Researcher: The target is an SCP-2 sterol transfer family protein from Marinimicrobium.

Target sequence: MTTMQSHSASFRPSLPRLTQCAKVAQPLIPETIRRHTLGVGLNHTFSKALRRGELDFLHGRQARITVPDINLDFAVTLLGQRLQVSLKPVASDVTFRADTRSLLQIMAGQVDPDTLFFRRKLAIEGDTELGLELKNFLDSQDPEGLIPPPAYRLITSLLL

Starting binder sequence: SLEEDFIYAAFILVVQYIGLKKAVKDMKAKGASKEAIKISEDALKIAKELMDEIEKEYKKAKQ

Predicted complex (target, then binder):
Amino acid sequence: MTTMQSHSASFRPSLPRLTQCAKVAQPLIPETIRRHTLGVGLNHTFSKALRRGELDFLHGRQARITVPDINLDFAVTLLGQRLQVSLKPVASDVTFRADTRSLLQIMAGQVDPDTLFFRRKLAIEGDTELGLELKNFLDSQDPEGLIPPPAYRLITSLLL
Amino acid sequence: SLEEDFIYAAFILVVQYIGLKKAVKDMKAKGASKEAIKISEDALKIAKELMDEIEKEYKKAKQ
Repeated sequence: MTTMQSHSASFRPSLPRLTQCAKVAQPLIPETIRRHTLGVGLNHTFSKALRRGELDFLHGRQARITVPDINLDFAVTLLGQRLQVSLKPVASDVTFRADTRSLLQIMAGQVDPDTLFFRRKLAIEGDTELGLELKNFLDSQDPEGLIPPPAYRLITSLLL
Repeated sequence: SLEEDFIYAAFILVVQYIGLKKAVKDMKAKGASKEAIKISEDALKIAKELMDEIEKEYKKAKQ
């Protein structure tokens, strides 16, 4: 793909080419870096909630998140005061399933998880009580304060 | 579909941007090498530019 400095006649890729580049670049990132980046992002996003004990219900429990449209499958657990991420979970106490659009809508606060659950866009399987606690936790978060402005702006632009 | 492609790209970039932003902050706080910090900062800049580009292209395609 065009470098920032070596092509004087660089063109912006067409929409399919731009999205294709993003899809191709994701698999080239080593699994260790992807796990680290995801874990760092989650811990940063929820740092205040972690310090306030608002995620203590997750302690020692494993919540699996599956995102079938991008083949993403990971699990999160609370150990001490940090969220730990596994990219190849073998077991979980509860499993959430949602597509990328639904996850972006939740992250941007455009829809609550209850609405997506009722519309079958968010599935919860396994320990339903644990799943509801996590869903209620997500409902309590202020998405503007959790998401860096450039990301929030992109999400809202695509979803409106 | 085209909309699904934009949503996919946005999701990947948003997740990477959030993680990279925190990783750079942590590296600076822990005194990581200047080279490692530079590489991570460059990746963060590219992720932001790609997010801006996708937003722009989506708005153009939506009209």

Modeller: All structures and binding effects here are computed estimates that would need confirming by experiment.

Researcher: The first round pairs G19T in the binder's helix 1 with E55M in helix 2. Gly19 grazes target Thr37 and Val40, while Glu55 rests against target Ser157 and hydrogen-bonds to it. Does the pair make the binder less effective?

Modeller: Yes, it is predicted to be less effective, so the starting sequence remains the working design. No reliable bound structure emerges, and neither substitution can be blamed alone.

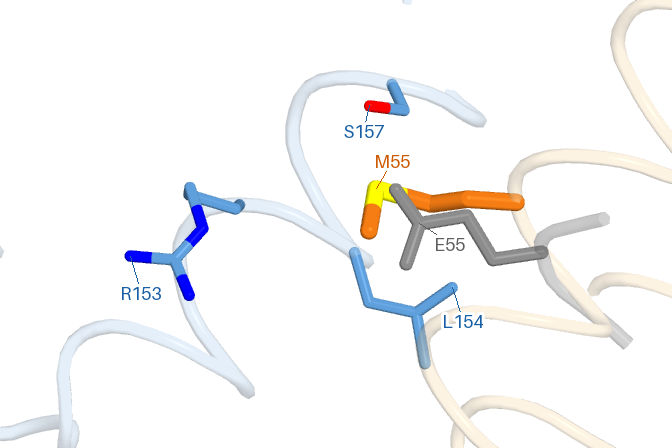
E55M near target Arg153, Leu154 and Ser157, with the old side chain gray, the new one orange and target residues blue. Only one of the repeated predictions is pictured each time, with dashes for its possible hydrogen bonds; a bond that most other predictions lack is treated as absent in the text.

Researcher: Binder Ile12, in helix 1, only brushes target Ala22 and Gln26. Tell me plainly whether I12W helps or harms binding.

Modeller: Neither, in the prediction, so Ile12 stays. The tryptophan reaches target Ile70 and Leu72, and new contacts elsewhere include a salt bridge from binder Asp52 to target Arg153. These additions bring no evident advantage.

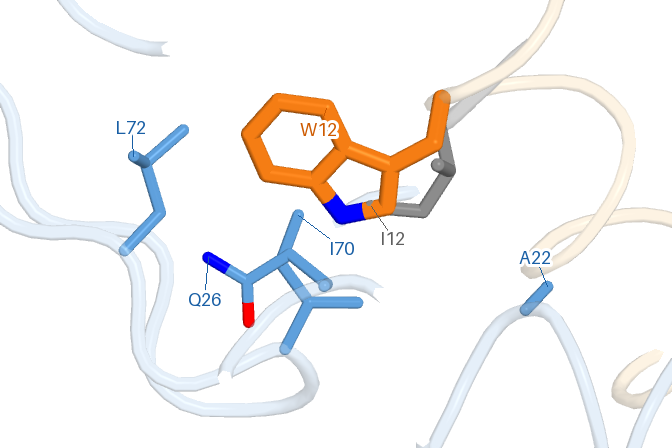
I12W with target Ala22, Gln26, Ile70 and Leu72.

Researcher: Binder Lys56, in helix 2, has no lasting contact with the target. In short, what is the expected effect of K56A?

Modeller: Essentially no effect is expected, and it is not kept. Alanine makes no stable contact either, so trimming this side chain probably takes nothing from the interface.

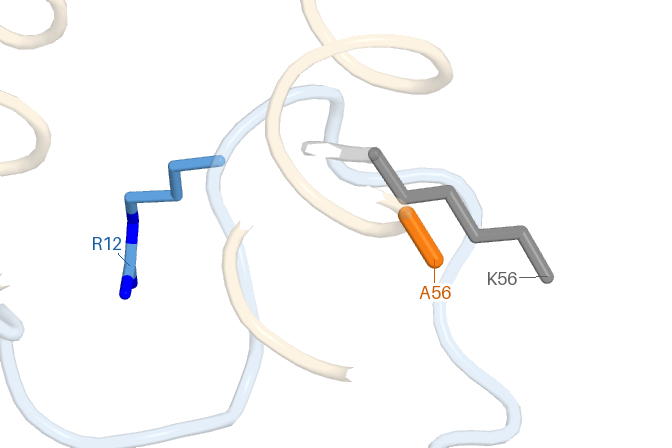
K56A with target Arg12.

Researcher: Back to binder Glu55 and its hydrogen bond with target Ser157. What is the expected affinity change for E55Y?

Modeller: A predicted decrease, so Glu55 stays. The variant cannot be placed reliably on the target. Both variants replacing this glutamate fare worse, which suggests its carboxylate suits the serine hydroxyl, though the earlier one also changes Gly19.

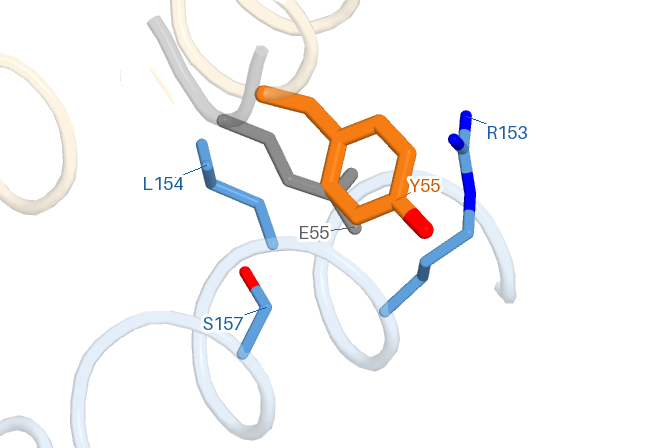
E55Y with target Arg153, Leu154 and Ser157.

Researcher: Binder Phe6, in helix 1, lies against target Leu15 and Leu158. Does F6Y bind more tightly than the working design?

Modeller: No, about as tightly in the model, and Phe6 stays. Tyrosine keeps the Leu158 contact and loses Leu15. Either aromatic ring seems acceptable, with no apparent benefit from the hydroxyl.

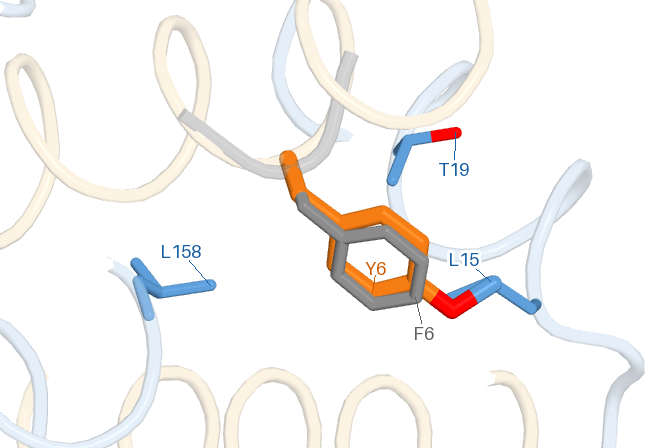
F6Y with target Leu15, Thr19 and Leu158.

Researcher: Binder Tyr58, in helix 2, covers target Ser157 and Leu158 and hydrogen-bonds to that leucine's backbone. Does Y58L make the binder less effective?

Modeller: Yes, predicted binding is weaker, so Tyr58 stays. There is no trustworthy complex to inspect. Leucine may fit this spot poorly, and its side chain cannot form the hydrogen bond, but the cause is unresolved.

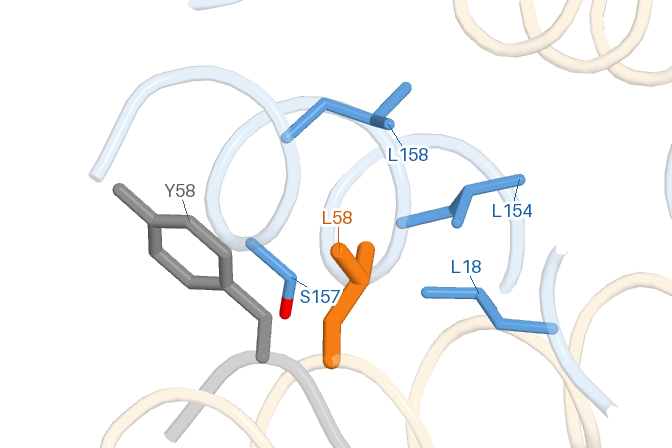
Y58L with target Leu18, Leu154, Ser157 and Leu158.

Researcher: Binder Lys56 still has no regular partner on the target. Does K56W help or harm binding?

Modeller: Neither, as modelled, and it is set aside. Tryptophan meets target Arg12, while binder Asp52 and Glu55 gain salt bridges to target Arg153. Since lysine, alanine and tryptophan perform alike, this position probably contributes little.

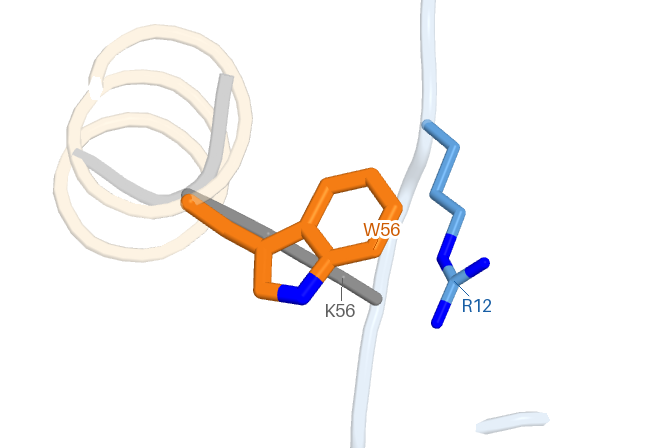
K56W with target Arg12.

Researcher: Binder Glu3, early in helix 1, forms a salt bridge with target Arg101. Briefly, what should E3Q do to binding?

Modeller: It is expected to make little difference, so Glu3 stays. Glutamine hydrogen-bonds to target Arg101 and the backbone of target Leu158, which may compensate for the lost charge pairing.

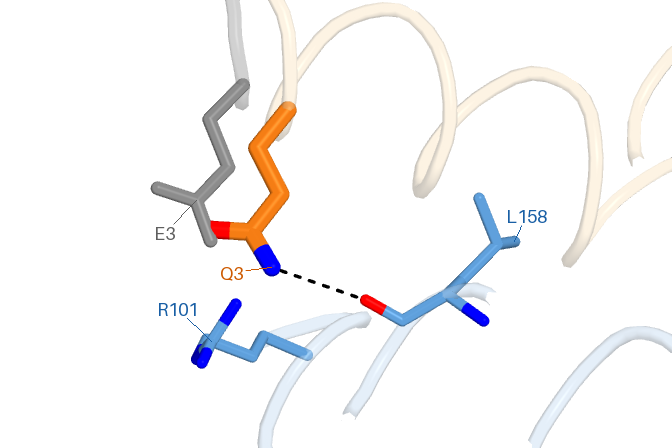
E3Q with target Arg101 and Leu158.

Researcher: Binder Lys22, in helix 1, lies along target Val40 and His44. What affinity change is expected for K22Y?

Modeller: A large predicted increase, and this becomes the working design. Tyr22 sits against target His44, which also gains a hydrogen bond from binder Asp26. Binder Ile7 reaches target Leu104, and binder Asp52 pairs with target Arg153. A broad aromatic ring probably suits the histidine better than a flexible, charged lysine does.

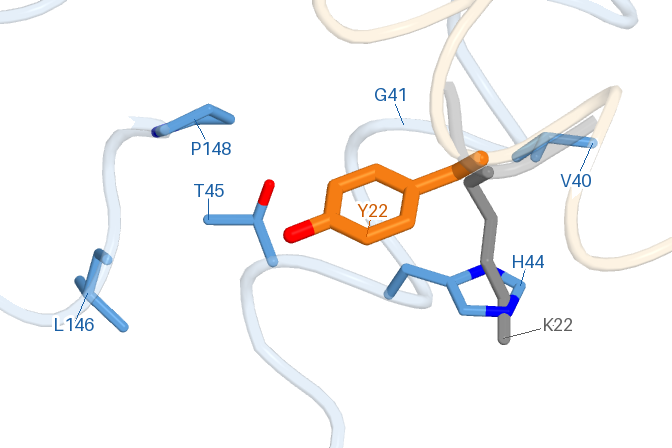
K22Y with target Val40, Gly41, His44, Thr45, Leu146 and Pro148.

Researcher: Binder Leu20, in helix 1, makes only glancing contact with target Thr37. Does L20R bind more tightly than the working design?

Modeller: No, it is predicted to bind less tightly, and Leu20 stays. Arginine only skims target Ile33 and Thr37. Some packing appears elsewhere, but binder Asp26 loses its bond to target His44. The cost may come from placing a charge beside a largely nonpolar patch without a partner.

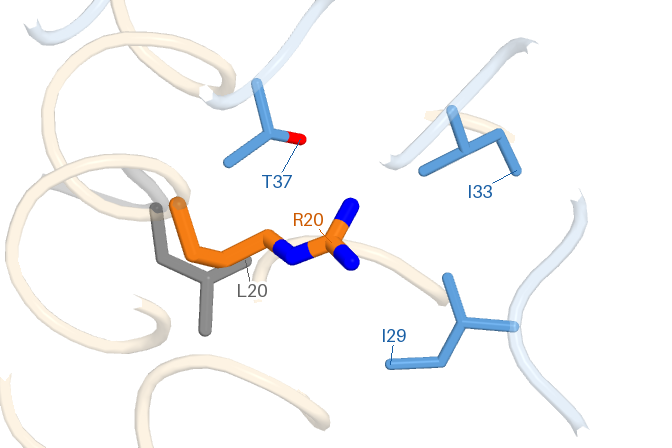
L20R with target Ile29, Ile33 and Thr37.

Researcher: Binder Asp5, in helix 1, makes a salt bridge with target Lys23. Does D5Y render the binder less effective?

Modeller: No, it is computed to be about equally effective, and Asp5 stays. Tyrosine finds no consistent partner, and other contacts shift, with binder Phe6 moving from target Leu15 to Leu18. The salt bridge appears dispensable.

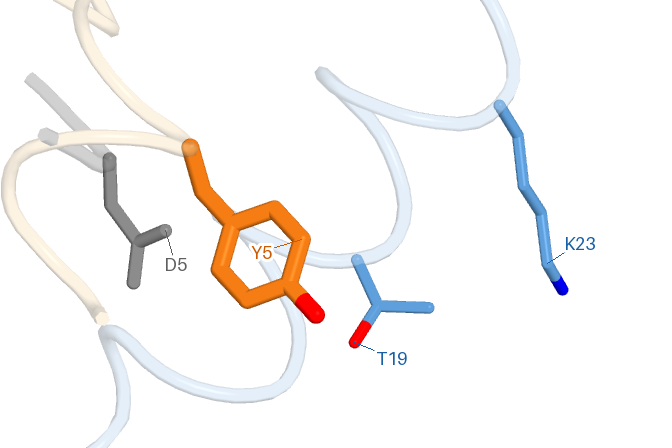
D5Y with target Thr19 and Lys23.

Researcher: Binder Tyr17, in helix 1, rests on target Pro148 and Pro150. Plainly, does Y17L help or harm?

Modeller: It greatly harms predicted binding and is rejected. No dependable bound arrangement emerges. Aromatic faces often stack well against proline rings, and leucine probably cannot supply that flat surface.

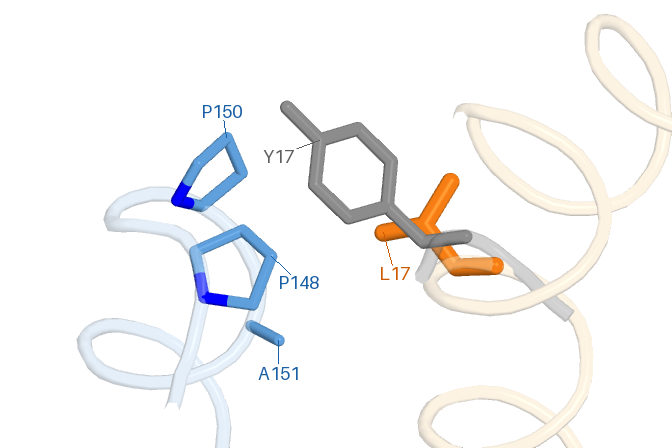
Y17L with target Pro148, Pro150 and Ala151.

Researcher: In the working design, binder Ile12 now sits against target Ala22 and Gln26. What is the short answer on I12Q?

Modeller: No real effect on binding is expected, so Ile12 stays. Glutamine hydrogen-bonds to target Gln26, while binder Ile7 loses contact with target Leu158. Together with the tryptophan result, this suggests a position tolerant of both bulk and polarity.

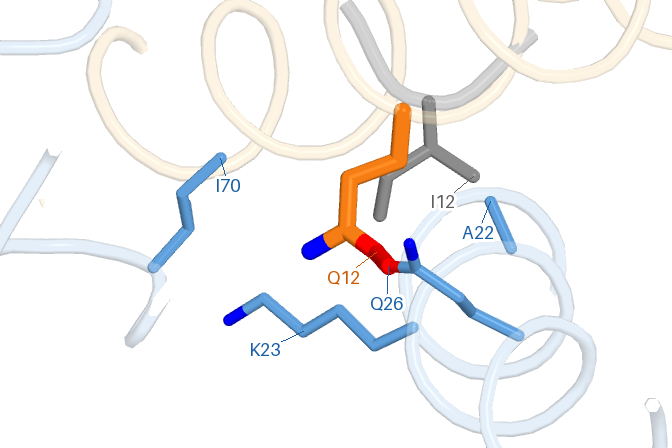
I12Q with target Ala22, Lys23, Gln26 and Ile70.

Researcher: This round combines Y17R and E57K. Binder Tyr17 touches target Pro148 and Pro150, and binder Glu57, in helix 2, touches target Leu15. What is the expected affinity change?

Modeller: A large predicted decrease, so neither is kept. The variant's position on the target is too uncertain to read contacts. Losing the ring at 17 would fit the Y17L result, but the charge reversal at 57 could also contribute.

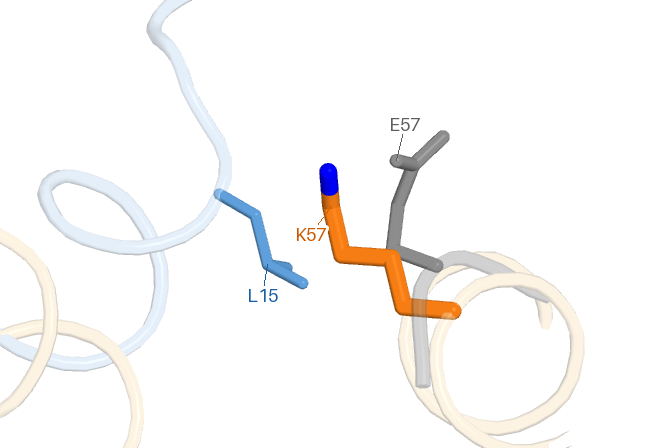
E57K with target Leu15, the variant overlaid on the earlier design's pose.

Researcher: Binder Tyr58 still contacts target Ser157 and Leu158, with its hydrogen bond to the backbone. Does Y58I bind more tightly than the working design?

Modeller: No, about as tightly by prediction, so Tyr58 stays. Isoleucine touches both residues. Binder Glu55 lets go of target Ser157, but binder Lys62 bonds to that serine's backbone and binder Ile54 meets target Leu154, perhaps compensating. The tyrosine's hydrogen bond thus seems replaceable. The contrast with Y58L could reflect side-chain shape or the presence of Tyr22.

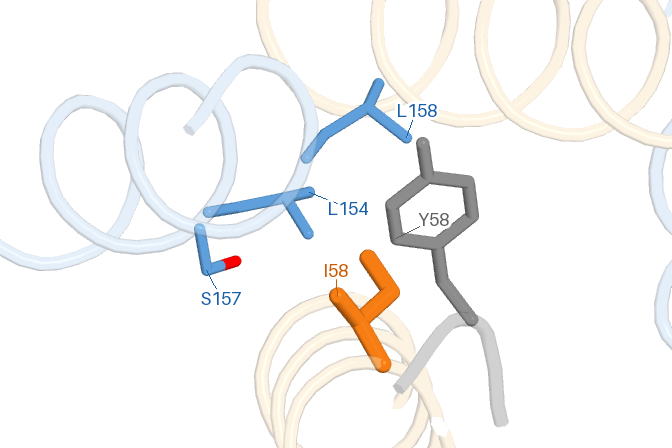
Y58I with target Leu154, Ser157 and Leu158.

Researcher: Next come A9V and S40Y together. Binder Ala9, in helix 1, touches target Thr19, while binder Ser40, in helix 2, has no persistent contact. Does the pair make the binder less effective?

Modeller: No, it is predicted to be more effective, and both join the working design. Val9 keeps the Thr19 contact. Tyr40 nestles against target Ile33, His36 and Thr37 and hydrogen-bonds to His36. Binder Met27 also reaches that histidine, though binder Asp26 loses its bond to target His44. The newly covered patch is a plausible explanation, but neither substitution is tested alone.

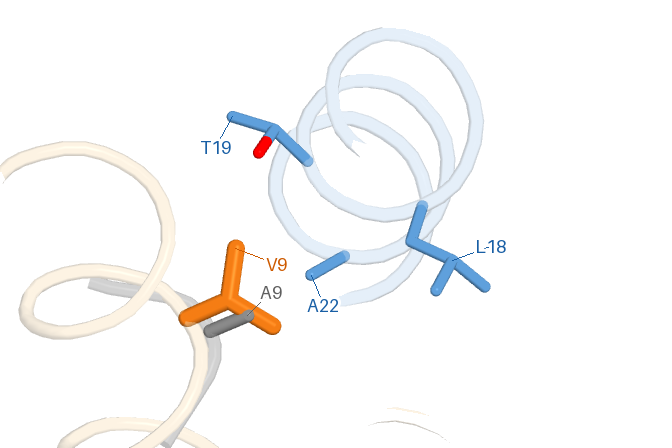
A9V with target Leu18, Thr19 and Ala22.

Researcher: Binder Val14, in helix 1, fits against target Ala151 and Ile155. Tell me whether V14S helps or harms.

Modeller: It harms predicted binding, so Val14 stays. Serine keeps only the Ile155 contact. Binder Glu55 loses target Ser157, although binder Phe11 gains target Met107. A small polar side chain probably fills this hydrophobic spot poorly.

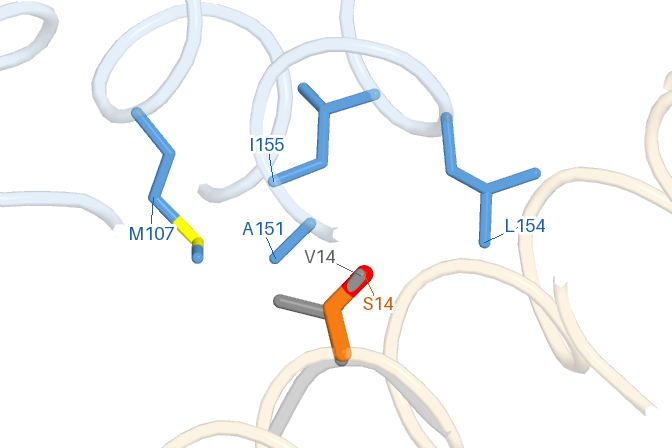
V14S with target Met107, Ala151, Leu154 and Ile155.

Researcher: Binder Tyr8, in helix 1, currently contacts target Thr19, Lys23 and Asp69. In brief, what is the expected effect of Y8R?

Modeller: It is expected to enhance binding, and it enters the working design. Arg8 lies against target Asp69, Ile70 and Thr100. Binder Leu50 and Ile54 gain target Cys21, and binder Glu53 gains target Arg17, while binder Phe6 and Val9 leave target Leu15 and Thr19, respectively. A positive charge may suit the nearby aspartate, though no salt bridge is modelled there and the wider shifts may also matter.

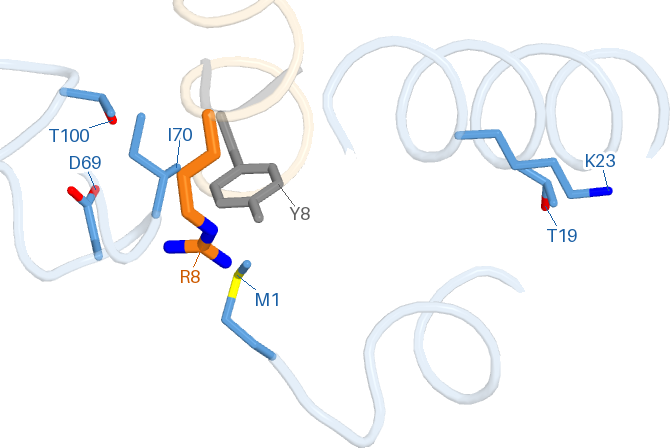
Y8R with target Thr19, Lys23, Asp69, Ile70 and Thr100.

Researcher: Which design is best overall?

Modeller: The one carrying Y8R, A9V, K22Y and S40Y. It is predicted to bind far better than the start, with a confidently modelled interface.

Its sequence is: SLEEDFIRVAFILVVQYIGLKYAVKDMKAKGASKEAIKIYEDALKIAKELMDEIEKEYKKAKQ

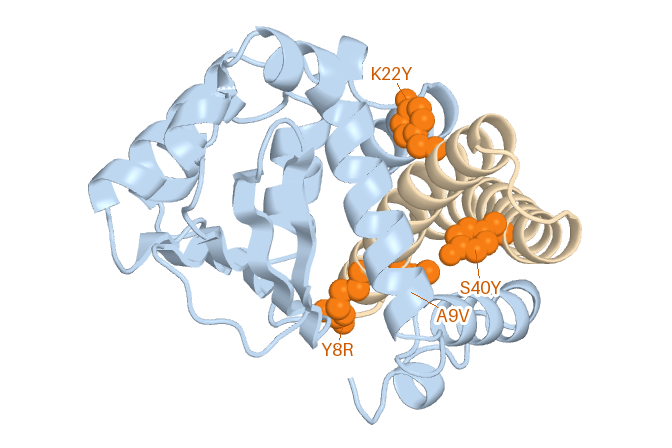
The whole final complex, with the target pale blue, the binder pale orange and side chains that differ from the start as orange spheres.

Researcher: What does this target want from a binder?

Modeller: The predictions favor a hydrophobic center bordered by aromatic and polar contacts. Binder Phe11 sits against target Ile70, Leu103 and Leu104, and binder Met51 against target Pro150, Ala151 and Leu154, although neither is varied here. The clearest preferences on the binder are a nonpolar valine at 14, tyrosine at 17 by target Pro150, tyrosine at 22 against target His44, and arginine at 8 near target Asp69. Valine at 9 and tyrosine at 40 are favored as a pair, ending up beside target Leu18 and His36, respectively. Near target Ser157, glutamate is favored at binder position 55, and either tyrosine or isoleucine serves at 58.

The predictions argue against serine at binder position 14, leucine at 17, arginine at 20, tyrosine at 55 and, at least in the starting design, leucine at 58. Binder positions 3, 5, 6, 12 and 56 accept the substitutions tried without benefit, so an added contact alone is no assurance of better predicted binding.